Designing a minibinder against a DUF3168 domain protein

A tryptophan sits at the start of a loop rich in serine and threonine, beside strands bearing both acidic and basic side chains. This was the site on the target, a DUF3168 domain-containing protein from Phyllobacteriaceae, and the binder was an 86-residue miniprotein with two main helices. All structures and binding effects described here were computed, not measured.

Target: MSAALELQAAIVSALRQAPGLLTALGGPHIYDDVPDTRRPPYVQIGSVETLDWSTGTEEGEEHFVEIAAWSETNGRQAVALLAEAIRLALAALAGPLPGHALVNLSHEATRTEPVSGDRHFRAILSFRAVTEPLAP

Starting binder: NPPDSYPPEEKERLVAEAIALYEDNVPEEYGIFLKRLERVKAKLDRGEISRAQYEEDRARIIELFQRFLKGRGRILKDQIIDILSR

Here is the predicted structure of the unmutated complex.
Amino acid sequence: MSAALELQAAIVSALRQAPGLLTALGGPHIYDDVPDTRRPPYVQIGSVETLDWSTGTEEGEEHFVEIAAWSETNGRQAVALLAEAIRLALAALAGPLPGHALVNLSHEATRTEPVSGDRHFRAILSFRAVTEPLAP
Amino acid sequence: NPPDSYPPEEKERLVAEAIALYEDNVPEEYGIFLKRLERVKAKLDRGEISRAQYEEDRARIIELFQRFLKGRGRILKDQIIDILSR
Repeated sequence: MSAALELQAAIVSALRQAPGLLTALGGPHIYDDVPDTRRPPYVQIGSVETLDWSTGTEEGEEHFVEIAAWSETNGRQAVALLAEAIRLALAALAGPLPGHALVNLSHEATRTEPVSGDRHFRAILSFRAVTEPLAP
Repeated sequence: NPPDSYPPEEKERLVAEAIALYEDNVPEEYGIFLKRLERVKAKLDRGEISRAQYEEDRARIIELFQRFLKGRGRILKDQIIDILSR
């Protein structure tokens, strides 16, 4: 299984096991493909962008992951709380992943903004990870 | 006005000084970079790779760290990239 897929699965699992996040969401509303009928609050795992991190003698990949949180009305404070809960949950995430070492996973940025045409707010959290395959 | 080039040990010292100014994930990534360099040097010293392979991997490790430094939101990245380029 690819490191990108395993990383995404590990992130979903970590978020679904984070009690503070689940309380703020009112349940395990964490998706990679958000149902059409789902209303805020919820968390969406964005696409994983993967770049080569190999040398001639050692394989590796660099991954960029965006995670979005949406809040309902009165949402700037609510989405900030969701963002903090996500950041804490992923700060605790450790490897290995199935078939891959997780060299690091770090938070790079959080951006919070209102959503045009809606009464919702969203936070976009950007993370960077490096993985290396484990020896068979 | 910086010199045209730095000896390798001077590069390491200058990068370490610049790294000390950051409070984000740059010190962690610098540690990973140094460990990668150490691993590839050990492979050379043990005779597991040729000098040519060692030089290729070392250059690639530097390139990957420079790519990390060029990423979004990193203050002082230009300074570190400049030191490594000389």

Mutations refer to the binder, and each mutant was compared with its parent, the best design up to that point.

The first mutant was Gln53Asn, in the second helix, where the glutamine lay against target Thr57. Predicted affinity was lower. Asparagine kept the amide but made no steady contact, probably because it was a methylene too short.

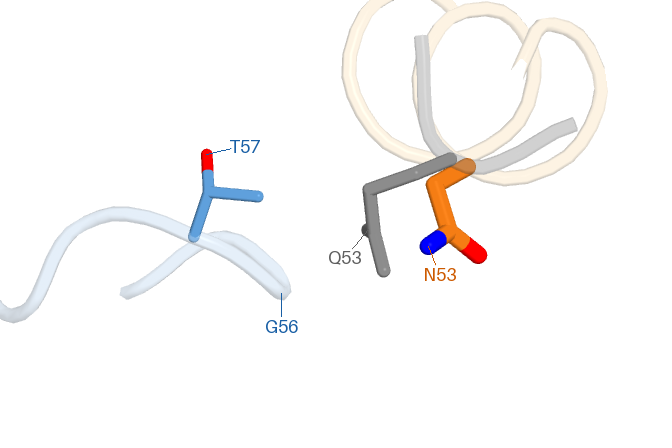
Gln53Asn near target Gly56 and Thr57, with the old side chain gray, the new one orange and target residues blue. Each close-up shows one of several predicted models, with close polar atoms joined by dashes; only those that persist from model to model count as bonds in the text.

Asp57Gln, a turn further along, replaced a residue that nestled against target Thr55 and Thr57, hydrogen bonding to both and to the backbone of Gly56 and Thr57. It was predicted to destabilize the complex severely, and no reliable binding arrangement emerged. A short carboxylate can gather closely spaced hydroxyl and backbone donors, which a longer, neutral amide presumably could not.

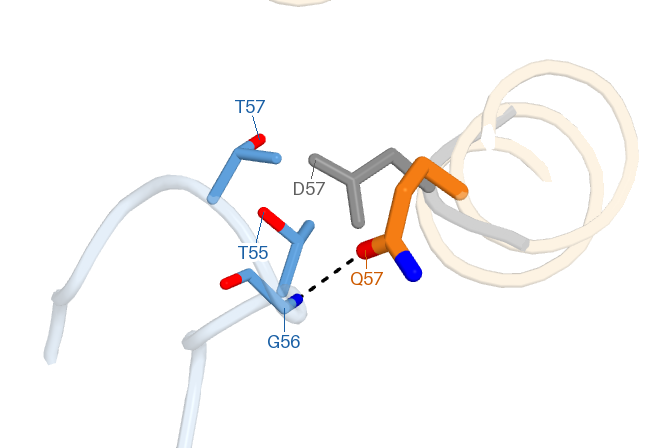
Asp57Gln with target Thr55, Gly56 and Thr57.

Asn25Asp was paired with Arg74Phe. Asn25, in the first helix, hydrogen bonded to and rested on target Ser106, while Arg74, in the second, had no steady partner. Predicted affinity was essentially unchanged, and the parent was kept. Asp25 only grazed target Ser106 and His107, and Phe74 found no partner either, suggesting that the Ser106 hydrogen bond was dispensable.

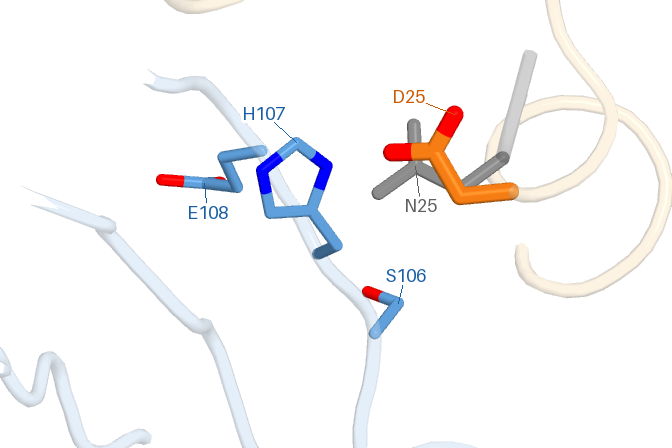
Asn25Asp with target Ser106, His107 and Glu108.

Glu29Lys reversed a charge in the first helix, where the glutamate formed a salt bridge with target Arg128 and a hydrogen bond with Asn104. The calculation disfavored it. Lysine merely brushed target Ser106, His107 and Glu108, as might be expected of a cation avoiding the arginine.

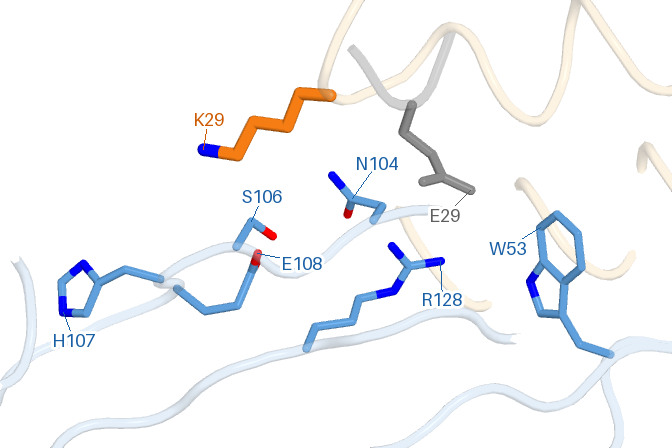
Glu29Lys with target Asn104, Ser106, His107, Glu108 and Arg128.

Arg36Met and Arg39Tyr came together, also in the first helix. Arg36 lay on target Trp53 and hydrogen bonded to its backbone, and Arg39 paired with target Glu58 and Glu132. The predicted effect was strongly negative, leaving no trustworthy model of the complex. Removing positive charge beside an acidic patch was a plausible cause, though the two mutations could not be separated.

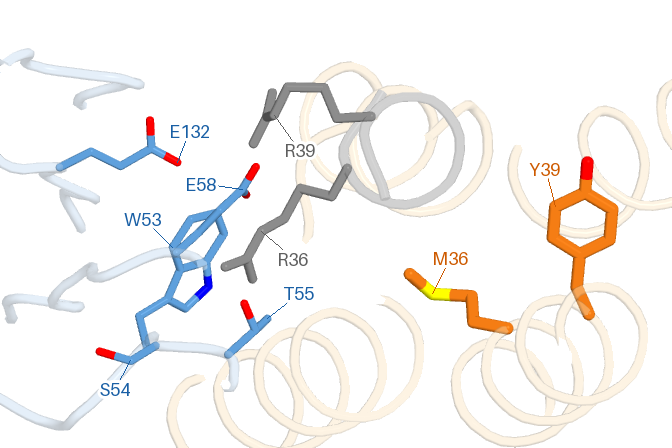
Arg36Met and Arg39Tyr laid onto the parent's pose, with target Trp53, Glu58 and Glu132.

The next mutant combined Ile49Pro and Phe68Asn. Ile49, in the loop between the helices, just reached target Thr57, and Phe68, in the second helix, packed against target Arg128. The pair was predicted to diminish binding. Pro49 had no steady contact, and Asn68 only skimmed target Glu62, Glu108 and Arg128. Binder Glu29 lost its salt bridge and Asp57 some hydrogen bonds. The ring may have steadied Arg128, but the proline could equally have disturbed the binder's loop.

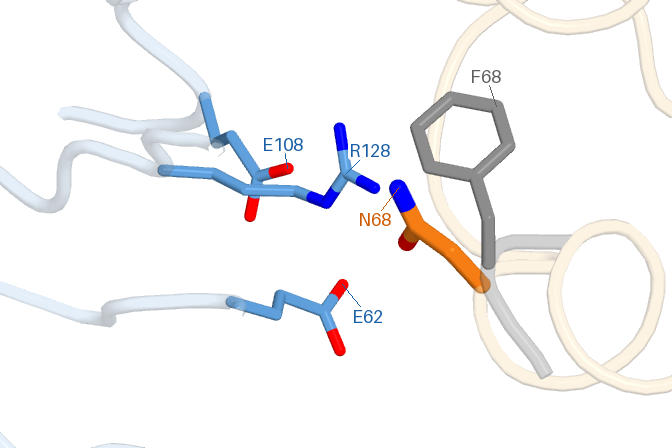
Phe68Asn with target Glu62, Glu108 and Arg128.

Ile49Glu with Asp57Pro changed both the marginal contact with target Thr57 and the aspartate that gripped the target loop. Predicted affinity fell sharply. Glu49 remained marginal, while Pro57 only rested on target Thr55, and binder Lys43 lost its salt bridge to target Glu58. Proline offers no side-chain hydrogen bonds and strains a helix, so it was the likelier culprit.

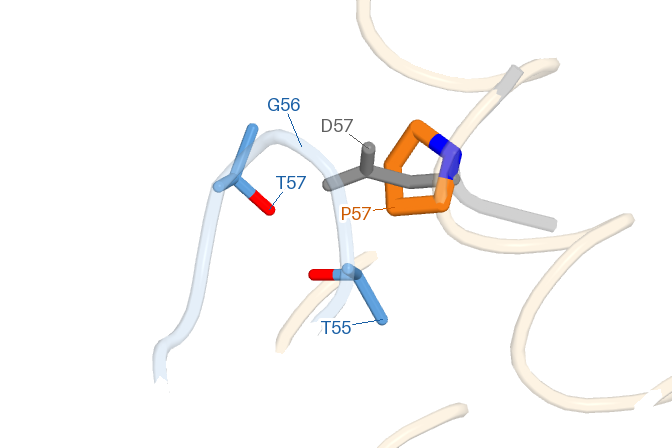
Asp57Pro with target Thr55, Gly56 and Thr57.

Glu29Arg again replaced the partner of target Asn104 and Arg128. The predicted effect was negative. Arginine found the backbone of target His107, but neither original interaction survived. Together with the lysine result, this suggested that a positive charge did not suit the position.

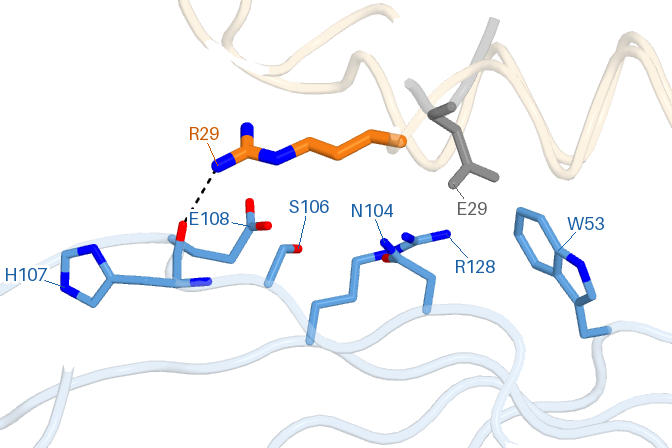
Glu29Arg with target Asn104, His107 and Arg128.

Arg36Asp altered, on its own, the residue lying across target Trp53. The calculation heavily disfavored it and could not place the binder with confidence. Aspartate was probably too short to cover the indole, could not donate to a backbone carbonyl, and brought negative charge near target Glu58.

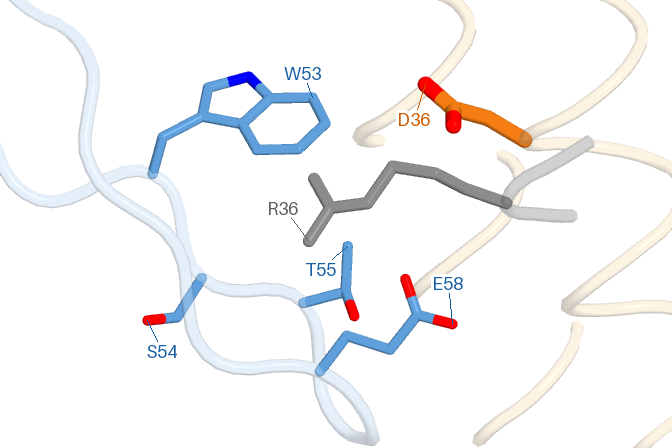
Arg36Asp with target Trp53, Ser54, Thr55 and Glu58.

Leu14Lys and Glu38Ala changed first-helix residues that had no steady contact with the target. They were predicted to boost binding greatly, and this mutant became the parent. Neither new side chain engaged the target, but the binder's N-terminal segment now did, with Tyr6 and the Pro3 backbone meeting target Arg76 and Asp4 lying on Pro114. The effect seemed indirect, perhaps through helix packing or a more positive net charge, and could not be assigned to either mutation.

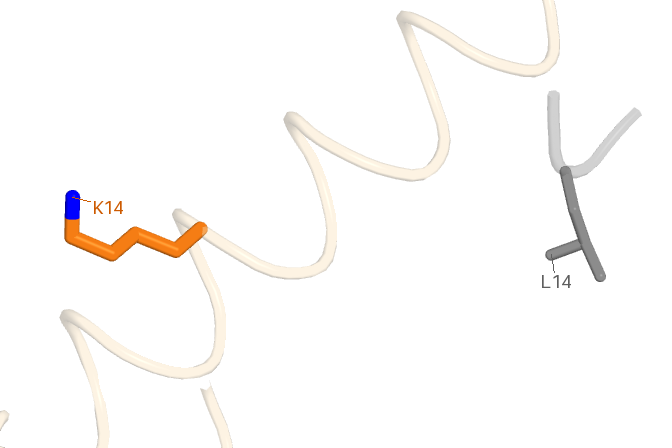
Leu14Lys, with the old binder laid onto the new pose and no target residue close enough to draw.

Leu21Asn replaced a first-helix leucine that packed against target His107 and Glu108. It was predicted to destabilize the complex. Asparagine hydrogen bonded to the backbone of both residues, but those bonds, which compete with water, apparently did not repay the lost nonpolar packing.

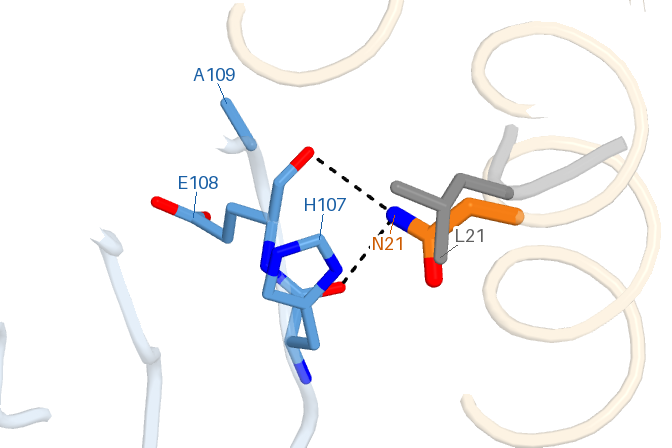
Leu21Asn with target His107, Glu108 and Ala109.

Leu64Tyr enlarged the second-helix residue resting on target Trp53. Predicted affinity dropped. Tyrosine packed against target Asp52, Trp53 and Ser54 and hydrogen bonded to Asp52 and the Ser54 backbone. The richer contacts did not explain the result, although burying a bulky polar ring may have carried a cost.

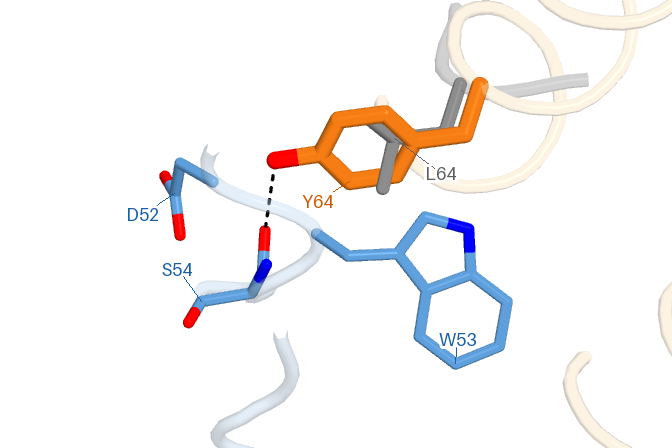
Leu64Tyr with target Asp52, Trp53 and Ser54.

Arg36Tyr put an aromatic ring in place of the arginine that held target Trp53 by its side chain and backbone. It was predicted to diminish binding greatly. Tyrosine hydrogen bonded to target Glu132 instead, the binder shifted, and its N-terminal contacts with target Arg76 and Pro114 disappeared. Like methionine and aspartate, it presumably could not match arginine's combination of reach, positive charge and hydrogen bonding.

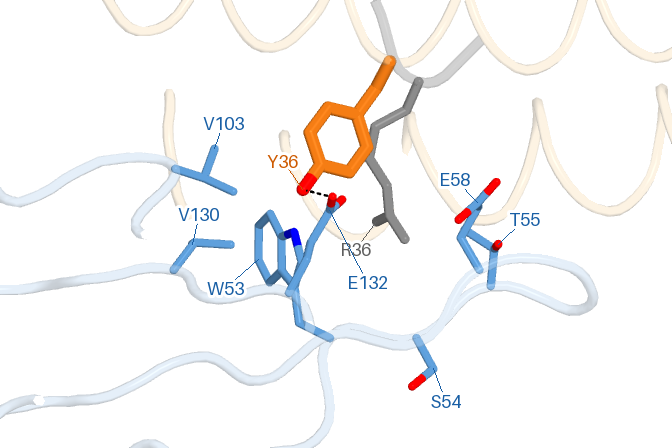
Arg36Tyr with target Trp53, Glu58 and Glu132.

Tyr6Leu and Arg39Met changed the N-terminal residue lying on target Arg76 and the partner of target Glu58 and Glu132. The calculation strongly disfavored the combination. Leu6 lost contact, Met39 scarcely reached Glu58, and the binder moved, with its Arg36 taking over the salt bridge to Glu132. Either loss could have been responsible.

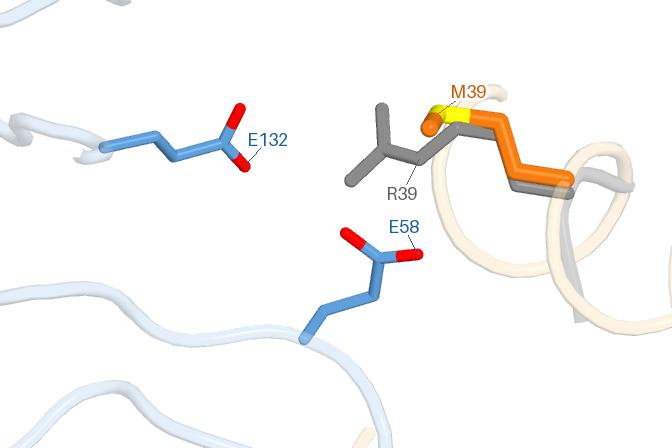
Arg39Met with target Glu58 and Glu132.

Pro27Ala replaced a proline within the first helix that had no steady target contact. It was predicted to stabilize the complex and was carried forward. Alanine made no contact either, but binder Glu28 now packed on target Asn104, Arg39 settled against Glu58, and Asp82 paired with target Arg111, while the Pro3 hydrogen bond was lost. Restoring a backbone amide hydrogen probably allowed a more regular helix.

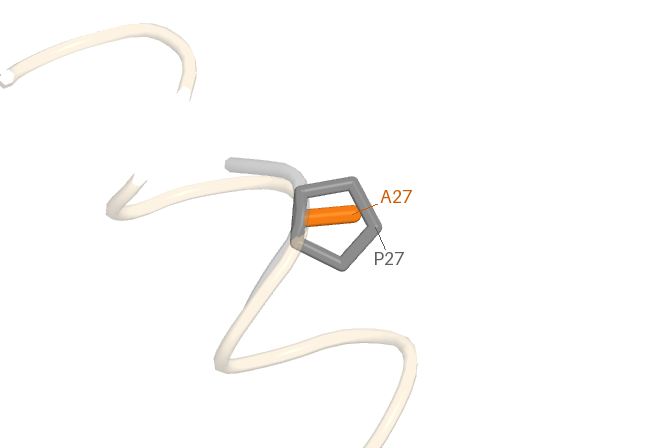
Pro27Ala, with no target residue close enough to draw.

Ile32Tyr enlarged a first-helix residue packed among target Trp53, Val103 and Asn104. The predicted effect was neutral, so the parent stayed. Tyrosine packed on target Val103, Val130 and Glu132 and hydrogen bonded to Glu132, but it left Trp53, and binder Arg36 and Arg67 gave up contacts of their own. Gains and losses appeared to cancel.

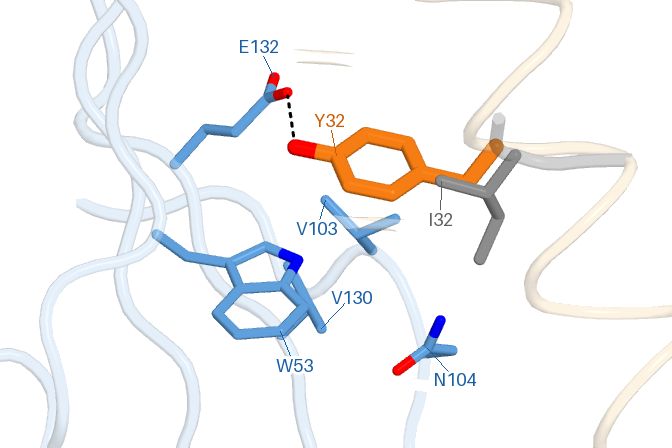
Ile32Tyr with target Trp53, Val103, Asn104, Val130 and Glu132.

The best design carried Leu14Lys, Pro27Ala and Glu38Ala. Its interface was modelled confidently, and its predicted affinity was far higher than that of the starting binder.

Final binder: NPPDSYPPEEKERKVAEAIALYEDNVAEEYGIFLKRLARVKAKLDRGEISRAQYEEDRARIIELFQRFLKGRGRILKDQIIDILSR

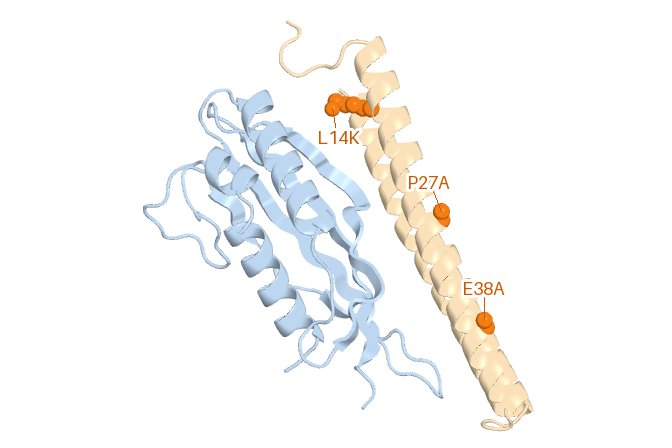
The final complex, with the target pale blue, the binder pale orange and the side chains that differ from the start as orange spheres.

The predictions favored a binder that surrounded target Trp53 with Arg36, Leu64 and Ile32, and held the adjoining threonine loop with Asp57, supported by Gln53. Arg36 and Asp57 were the clearest requirements, since even a single substitution at either was very costly in the calculation. Complementary charges flanked this core, with binder Glu29 facing target Arg128, and Arg39 and Lys43 facing the acidic patch around Glu58. Nonpolar Leu21 suited target His107 and Glu108. Binder Phe68 on Arg128 and Tyr6 on Arg76 also looked useful, though they, like Arg39, were changed only in pairs.

The calculations argued against a positive charge at binder position 29, a shorter side chain at 53, and trading leucine for a hydrogen-bonding residue at 21 or 64, whereas position 32 tolerated tyrosine. They favored keeping the core contacts and adjusting first-helix residues away from the interface, including the proline, which was where every predicted gain arose.